# Mutating a nanobody against an Hpt domain

Our target is an Hpt domain from Eubacterium.

Target sequence: MDSRYGMLKDVGIDIIELTDNMGFDDKMIEYVFKAFLKDENFEKLCKSIECKDYETAFFAAHTLKGVLSNLAIKNLQLICSDIVEKLRHKDYDNIDCEFKEFCNMYNEIRDTIMEVYDE

Starting nanobody, numbered sequentially rather than by an antibody scheme: QVQLQESGGGLVQAGGSLRLSCAASGSTSGIRFAGWYRQAPGKEREFVAGIYRDRPTDYADSVKGRFTISRDNAKNTVYLQMNSLKPEDTAVYYCAVLVIPYDEEYNLILGVSAYWGQGTQVTVSS

Predicted starting complex, target first:
């Protein structure tokens, strides 16, 4: 197993899910994570929460949950799913602390992916 | 949702040429990356060549200058032109694709999936 996969595993990416269940090889994994670095749903979510545009926030969070699931980023997906449910039920007063945690984990995962694949 | 069928393998003498084809059927409009891979007996599967949309992206060092990957979108087919073949090129060759069903203005990777063909045997005799 590639040493780069050790770094990805450490931030909560399920490499075995990607390779054994989803059929991705090393080149495909590289492509999809480089594409993830260009995904705009995190920025949309942050901006919409800041502006209290919770309808846009729900759409961005729901889409991002699917993206995280497709890339087996399981720890971040769990937090994202909880944020989606709070937005779905209009529980807006209870989002800020969890959203801060989500942002911290997202940035750590993004920075790790950049270190592994972006030169 | 996508089925891949490789063809064009066979027995060829060293120095010869073969052209492999990978015909895709099903929901083919979302195919973004396509690649050729090979597995020799007792060895791990290895990457050979890749193409993203219409642009070749990479070749294994062992095949650079001898192999060319290309794609015909009208036929939904990916090709591997193999020239100057060596006995070391003997392997089962597999086609694989990465499909993104939503690739509009958002560069979204939602629904990304991988599909693999069943393989075609290439045997290079000395």
């Amino acid at each position: 197993m590639d040493s780069r996969y050790g770094m990805l595993k450490d931030v909560g990416i399920d490499i075995i899910e990607l390779t054994d269940n989803m059929g991705f090889d090393d080149k495909m994994i590289e492509y999809v994570f480089k594409a993830f670095l260009k995904d705009e749903n995190f920025e949309k979510l942050c901006k919409s929460i800041e502006c209290k545009d919770y309808e846009t926030a729900f759409f961005a969070a729901h889409t991002l949950k699917g993206v995280l699931s497709n890339l087996a980023i399981k720890n971040l997906q769990l937090i994202c799913s909880d944020i989606v449910e709070k937005l779905r039920h209009k529980d807006y007063d209870n989002i800020d602390c969890e959203f801060k945690e989500f942002c911290n984990m997202y940035n750590e995962i993004r920075d790790t992916i950049m270190e592994v694949y972006d030169e | 949702q996508v089925q891949l069928q490789e063809s064009g393998g066979g027995l060829v003498q060293a120095g010869g040429s073969l052209r492999l084809s990978c015909a895709a059927s099903g929901s083919t409009s979302g195919i973004r990356f396509a690649g050729w891979y090979r597995q020799a007996p007792g060895k791990e599967r290895e990457f050979v060549a890749g193409i993203y949309r219409d642009r070749p992206t990479d070749y294994a060092d062992s095949v650079k200058g001898r192999f060319t990957i290309s794609r015909d979108n009208a036929k939904n087919t990916v090709y591997l032109q193999m020239n100057s073949l060596k006995p070391e090129d003997t392997a089962v060759y597999y086609c694989a694709v990465l499909v993104i069903p939503y690739d509009e203005e958002y560069n979204l990777i939602l629904g990304v999936s991988a599909y693999w063909g069943q393989g075609t045997q290439v045997t290079v005799s000395s």

Every structure and binding outcome here is a computed prediction, and nothing has been measured in an assay.

## Trial 1: I109M and L110K

We begin in the binder's CDR3 loop, with I109M and L110K. I109 rests against the target's F36, V67 and L71, and L110 against its G66 and V67. Carrying both mutations, the binder is predicted to bind far better than the starting design, and becomes our running best.

M109 now meets target T63 and makes a backbone hydrogen bond to N70, which K110 only grazes. The binder's L108 takes over the contacts with F36 and V67, and its R32 reaches target Y31. The loop may simply sit better this way, though we cannot credit either mutation alone.

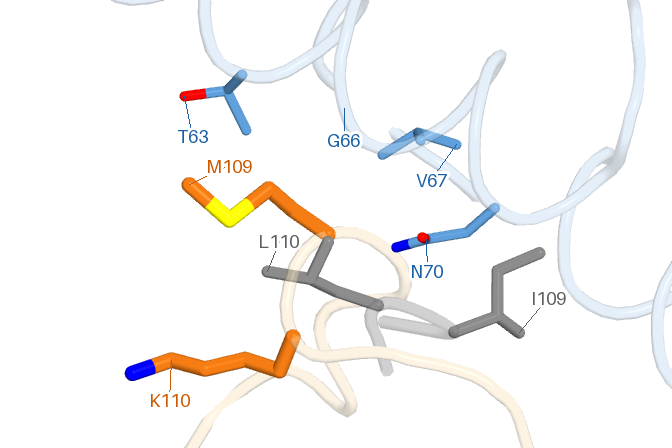
I109M and L110K near target T63, G66, V67 and N70, with the old binder laid onto the new pose, old side chains gray, new ones orange and target residues blue. In every panel, a dashed line is a polar contact in that particular model; the text follows the consensus of the predictions, so the two can differ.

## Trial 2: F33A and G111Y

Next we pair F33A in CDR1 with G111Y in CDR3. F33 lies against target K27 and M28, while G111 just brushes N70. This variant's affinity is estimated to be far lower than that of the running best, so we leave it.

The binder shifts, with A33 on target Y31 and Y111 on G66, and its R32 and I100 both lose Y31. Removing a ring could be responsible, as could crowding a flexible glycine position.

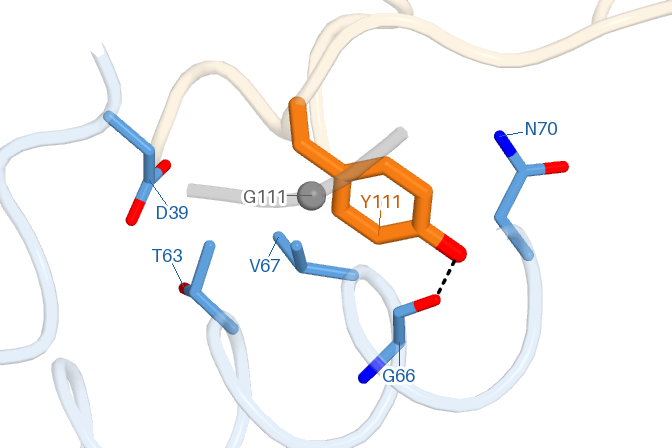
G111Y near target D39, T63, G66, V67 and N70, with the old binder laid onto the new pose.

## Trial 3: R32F

Now consider R32F, at a CDR1 arginine that leans on target Y31. The model says this variant probably binds much less strongly, and we keep the arginine.

F32 still touches Y31, and binder Y37 even gains target M28, so the contacts do not explain the loss.

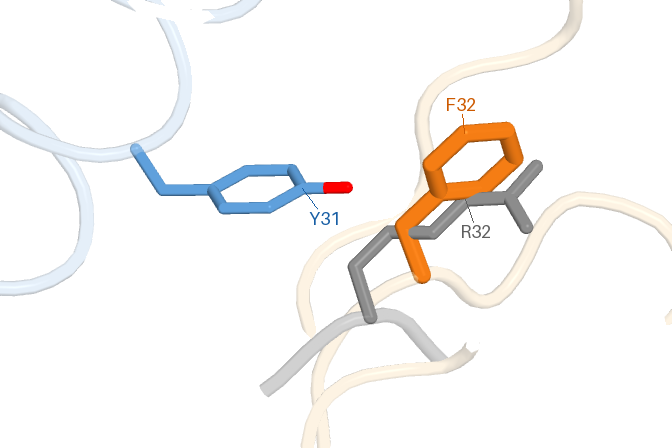
R32F beside target Y31.

## Trial 4: D58A

In CDR2, D58A replaces an aspartate that forms a salt bridge with target K27. With D58A, the binder's predicted affinity falls sharply, so D58 stays.

Alanine hardly reaches the lysine and cannot pair with its charge. Because this mutation comes alone, the lost bridge is a likely cause. Binder R55 also moves away from the like-charged K34 of the target, but any relief there is evidently too small to compensate.

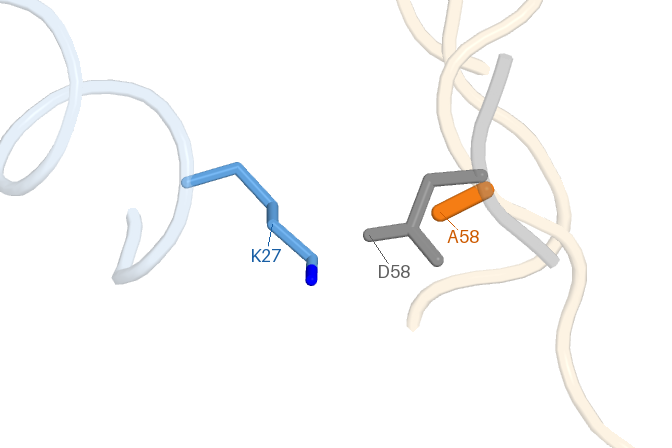
D58A beside target K27.

## Trial 5: A114I

Back in CDR3, A114I enlarges a residue sitting on target F24 and M28. With A114I, the binder's modelled hold on the target is essentially unchanged, and the running best stands.

Isoleucine touches the same pair. Binder Y37 and W116 gain M28, and binder V112 gains target N70, but binder L98 loses both F24 and M28. The extra bulk seems to redistribute the packing without improving it.

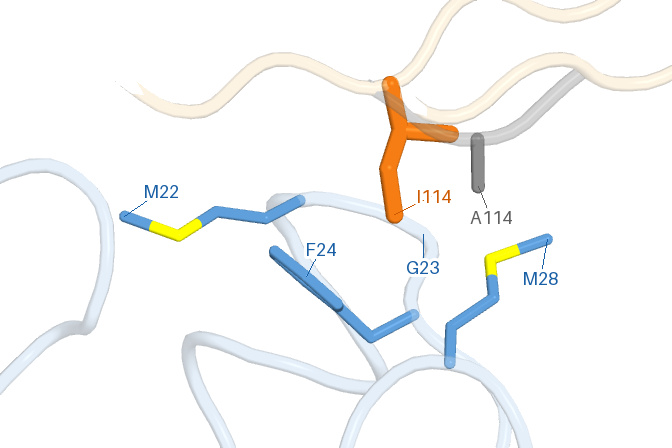
A114I with target M22, G23, F24 and M28.

## Trial 6: A96Q and V97H

At the base of CDR3 we try A96Q and V97H, where both original residues only skim target M28. With this pair, the binder is expected to bind much less tightly, and we take neither.

The model finds no reliable placement, so we have no new contacts to read. These positions may support the loop, a job that larger polar side chains could upset.

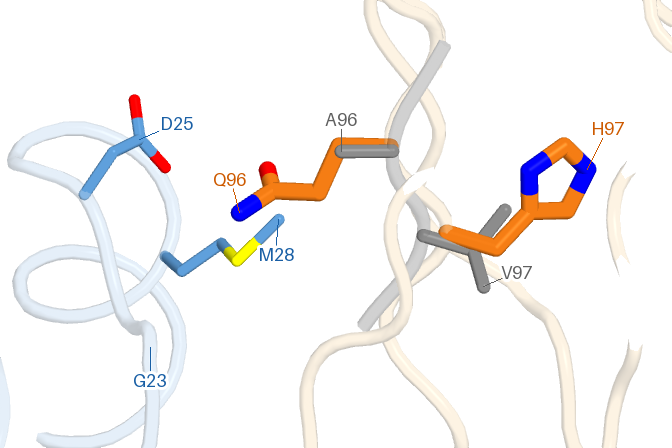
A96Q and V97H near target G23, D25 and M28, with the variant laid onto the earlier design's pose.

## Trial 7: Y52V and A114L

Here Y52V in CDR2 comes with A114L in CDR3. Y52 contacts target Y31, and A114 contacts F24 and M28. Carrying these mutations, the binder is predicted to bind far worse than the running best, so both are dropped.

V52 keeps Y31, and L114 adds target G23. However, binder W116 loses its hydrogen bond to the G23 backbone, and binder L98 loses Y31. Leucine may crowd its neighbour, or valine may replace the ring poorly; we cannot separate the two.

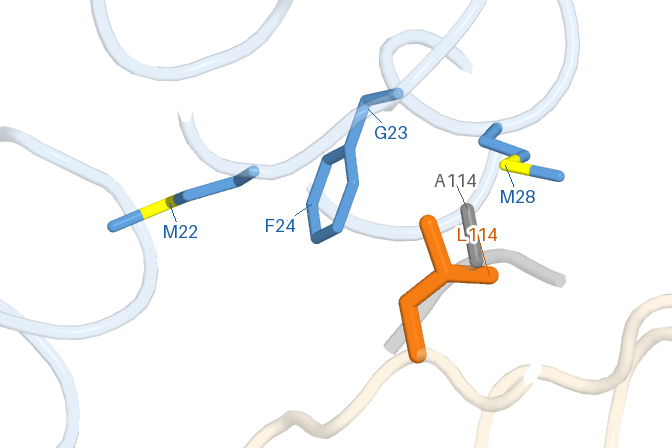
A114L with target M22, G23, F24 and M28.

## Trial 8: L98N and V112I

L98N and V112I both fall in CDR3. L98 nestles among target F24, M28, Y31 and V32, and V112 shares F24 and V32. This variant's affinity is estimated to be far below that of the running best, and we set it aside.

No dependable pose emerges. A polar amide in that hydrophobic patch is the natural suspect, although the larger isoleucine may contribute.

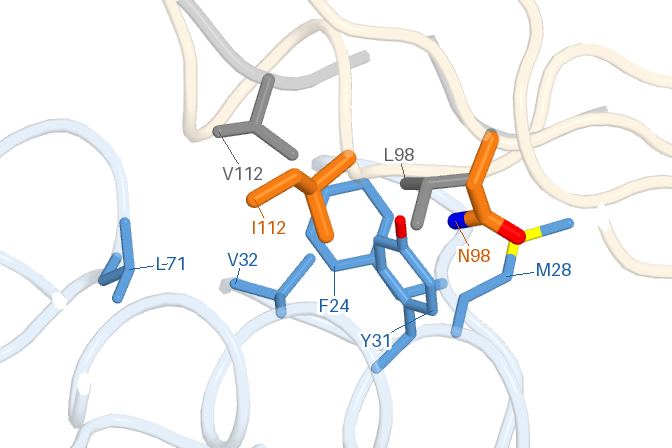
L98N and V112I near target F24, M28, Y31, V32 and L71, with the variant laid onto the earlier design's pose.

## Trial 9: V112N

Now V112N alone changes the binder's valine on target F24 and V32. By prediction, the V112N variant probably binds much less strongly, so valine remains.

Again the binder cannot be placed with confidence. Asparagine is close to valine in size, which points to polarity as the problem: burying an amide is costly unless it finds hydrogen-bond partners, and those target side chains offer none.

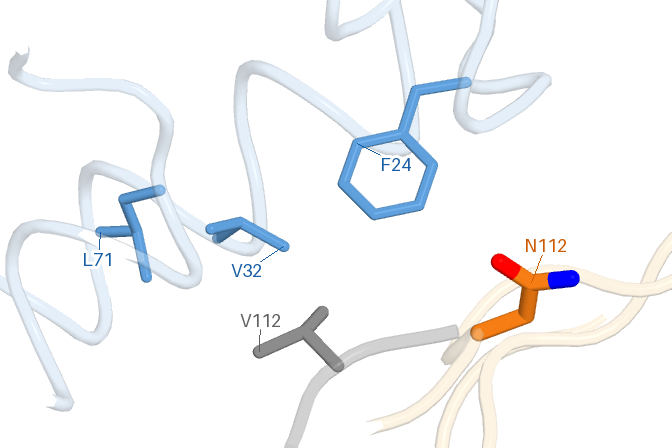
V112N near target F24, V32 and L71, with the variant laid onto the earlier design's pose.

## Trial 10: F33W and E105Y

F33W enlarges the CDR1 ring on target K27 and M28, while E105Y changes a CDR3 residue with no consistent target partner. With these mutations, computed affinity falls steeply, and neither is kept.

W33 retains both contacts, Y105 scarcely reaches target N41, and binder W116 gains M28. Nothing in those contacts accounts for so large a drop.

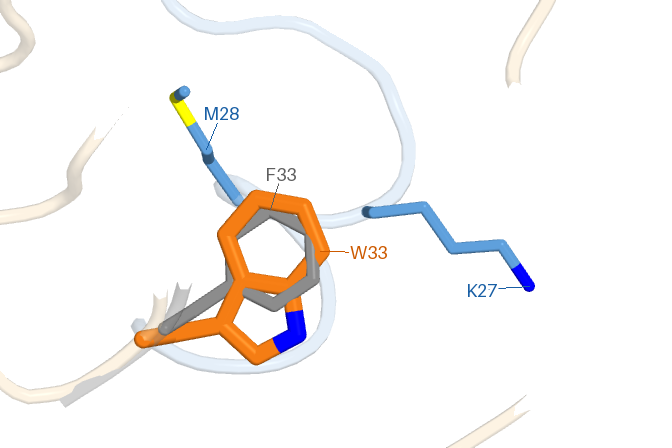
F33W with target K27 and M28.

## Trial 11: Y52D and S113R

We turn to Y52D in CDR2 and S113R in CDR3. Y52 rests on target Y31, and S113 lightly touches F24. With this pair, the binder's predicted hold loosens, so the running best stays.

D52 keeps Y31 and adds a hydrogen bond to it, while R113 remains marginal at F24. Notice that a new hydrogen bond need not bring a net gain. Stripping water from aspartate may cost more than the bond returns, but arginine could also be at fault.

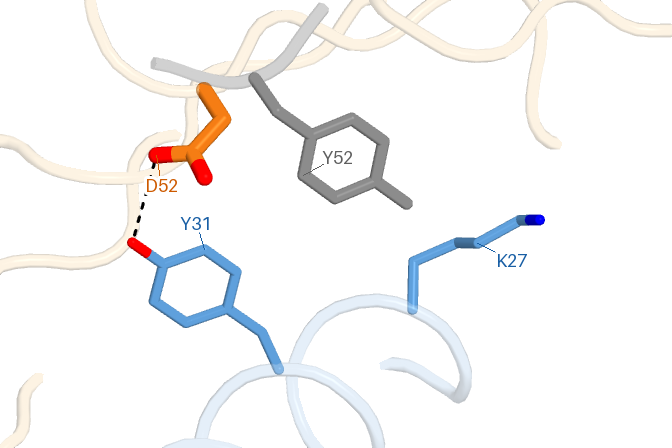
Y52D with target K27 and Y31.

## Trial 12: D58S and V97Y

D58S changes the CDR2 partner of target K27, and V97Y changes a CDR3 residue at the fringe of target M28. With both, the binder is expected to bind far less tightly, and we discard them.

The model settles on no convincing pose. Serine cannot make the salt bridge, which fits what we saw with D58A, and tyrosine may also disturb the base of the loop.

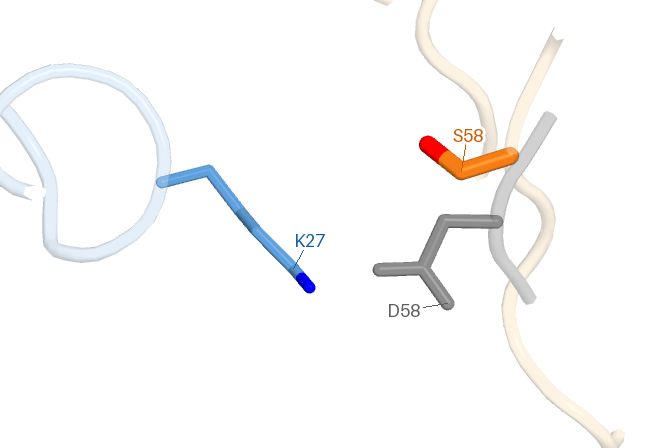
D58S beside target K27.

## Trial 13: L98F

What about L98F, at the CDR3 leucine among target F24, M28, Y31 and V32? Carrying L98F, the binder is computed to bind far worse than the running best, so we keep leucine.

There is no trustworthy pose to inspect. Phenylalanine is hydrophobic too, so shape probably matters here, and a rigid ring may not fit where leucine does.

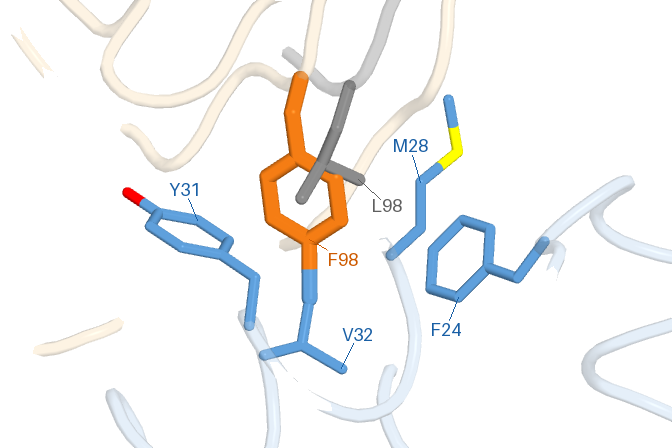
L98F with target F24, M28, Y31 and V32.

## Trial 14: F33H and G111I

Next come F33H, at the CDR1 ring against target K27 and M28, and G111I, at the CDR3 glycine grazing target N70. The variant's affinity is estimated to be much lower than that of the running best, and we pass it over.

Its placement is uncertain. Both replacements of G111 so far accompany large losses, suggesting that the loop needs glycine's flexibility, but each also comes with a change at F33.

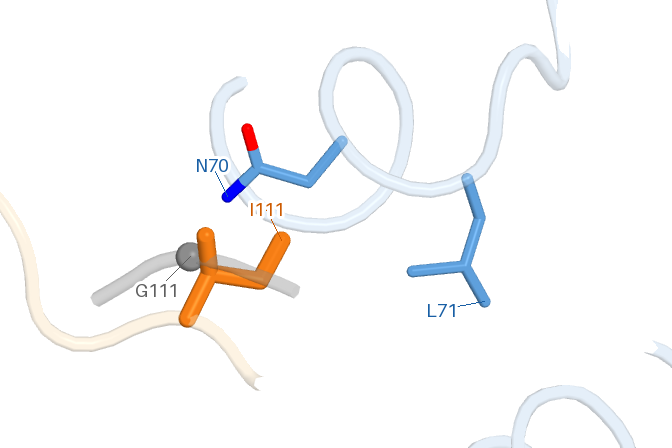
G111I near target N70 and L71, with the variant laid onto the earlier design's pose.

## Trial 15: F33W and S113L

F33W returns, now with S113L in CDR3. Recall that F33 contacts target K27 and M28, while S113 hardly meets F24. In the model, this variant probably binds less strongly, so neither mutation goes forward.

W33 now lies on target M28 and Y31, and L113 only brushes F24 and N70. Tryptophan accompanies a loss with two different partners, which hints that it fits less well than phenylalanine without isolating its effect.

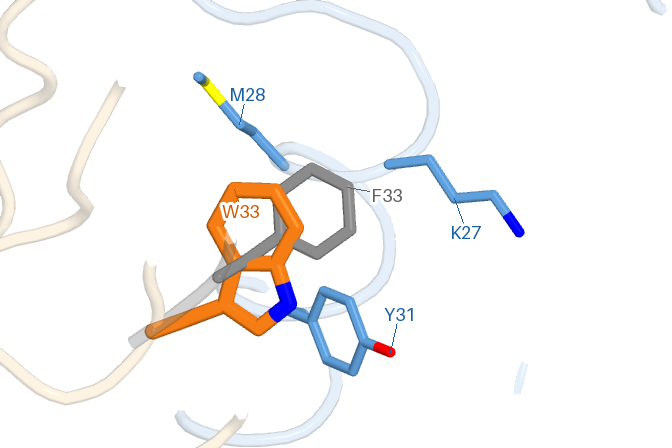
F33W with target K27, M28 and Y31.

## Trial 16: L108V

L108V shortens a CDR3 residue that touches target A35, F36 and V67 and makes a backbone hydrogen bond to N70. With L108V, predicted affinity rises, and this becomes the running best, still carrying I109M and L110K.

V108 sits somewhere else, against target E40 and N41. Binder M109 now covers target F36 and V67, with backbone hydrogen bonds to D39 and N41. Binder Y106 gains target K44, and binder W116 gains M28. The shorter side chain seems to let the loop settle across more of the surface.

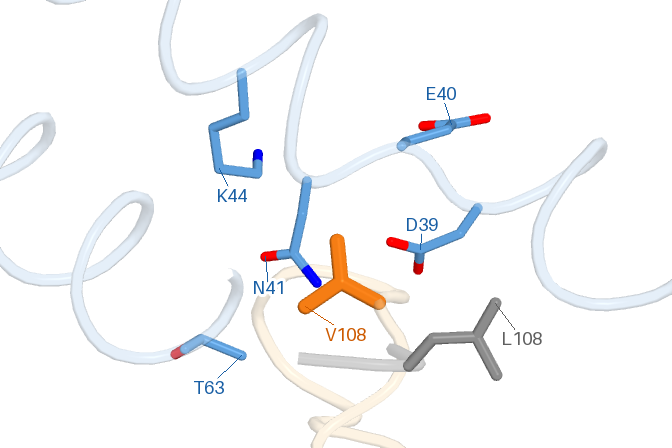
L108V near target D39, E40, N41, K44 and T63, with the old binder laid onto the new pose.

## Trial 17: Y102H

From that design we try Y102H, at a CDR3 tyrosine in only faint contact with target A35. With Y102H, the binder's modelled hold loosens greatly, so tyrosine stays.

H102 has no stable target contact. Binder Y106 loses target K44, V108 loses E40 and R55 loses Y31, although binder L98, M109 and V112 gain some packing. Perhaps the tyrosine helps hold the loop in shape.

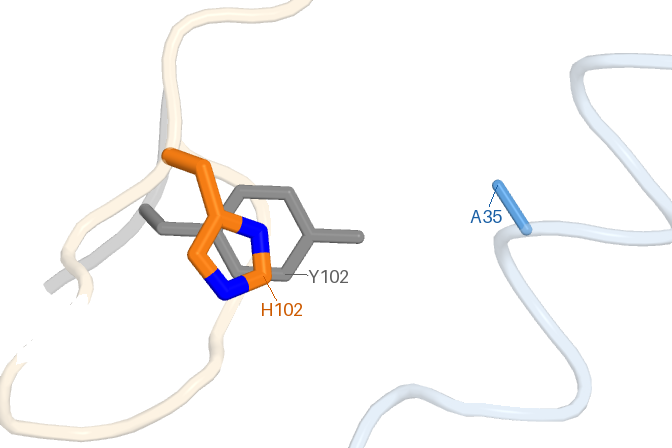
Y102H beside target A35.

## Trial 18: Y106A and V112F

Still in CDR3, we combine Y106A and V112F. Y106 leans on target K44, while V112 touches F24, V32 and L71 and makes a backbone hydrogen bond to N70. With these mutations, the binder is expected to bind much less tightly, and we keep neither.

A106 trades packing on K44 for a backbone hydrogen bond. F112 keeps valine's contacts and adds packing on N70, while binder V108 loses target E40. Either the missing ring or the added one could be unsettling the loop.

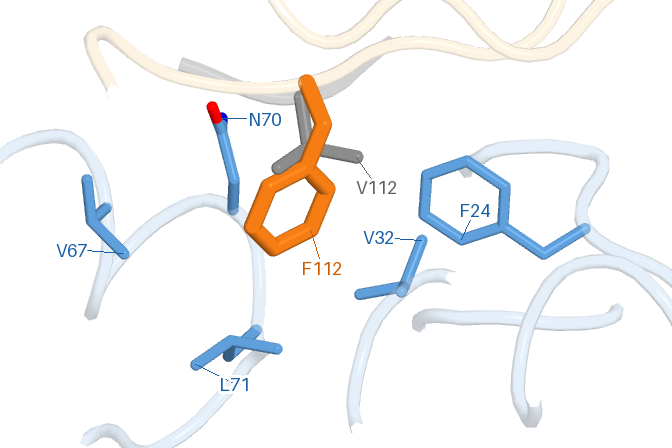
V112F with target F24, V32, V67, N70 and L71.

## What this target wants

Our best design overall carries L108V, I109M and L110K. It is predicted to bind far better than the start, with a confidently modelled interface.

Final sequence: QVQLQESGGGLVQAGGSLRLSCAASGSTSGIRFAGWYRQAPGKEREFVAGIYRDRPTDYADSVKGRFTISRDNAKNTVYLQMNSLKPEDTAVYYCAVLVIPYDEEYNVMKGVSAYWGQGTQVTVSS

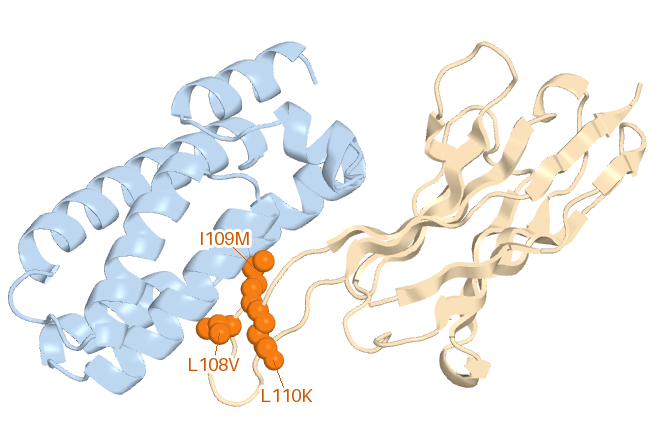
The whole final complex, with the target pale blue, the binder pale orange and the side chains that differ from the start as orange spheres.

The predictions favor modestly sized aliphatic side chains on the target's hydrophobic patch around F24, M28 and V32, above all leucine at binder position 98 and valine at 112. Position 114 accepts alanine or isoleucine. Nearby, they favor the acidic D58 opposite target K27, R32 against target Y31 and, less certainly, the binder's rings at F33 and Y52. The framework residues Y37 and W116 hydrogen-bond to target D25 and G23, though no trial changes them.

Along CDR3, the favored arrangement puts Y106 on target K44, a short V108 on E40 and N41, and a flexible, hydrophobic M109 on F36 and V67, followed by the binder's K110. Both predicted gains come with a rearrangement of this stretch.

The predictions argue against losing the charge at binder position 58, putting a polar amide at 112, or placing phenylalanine at 32 or 98. They also counsel care at Y102 and, on evidence from paired mutations only, at A96, V97 and G111. Those residues hardly meet the target, yet they may position the ones that do.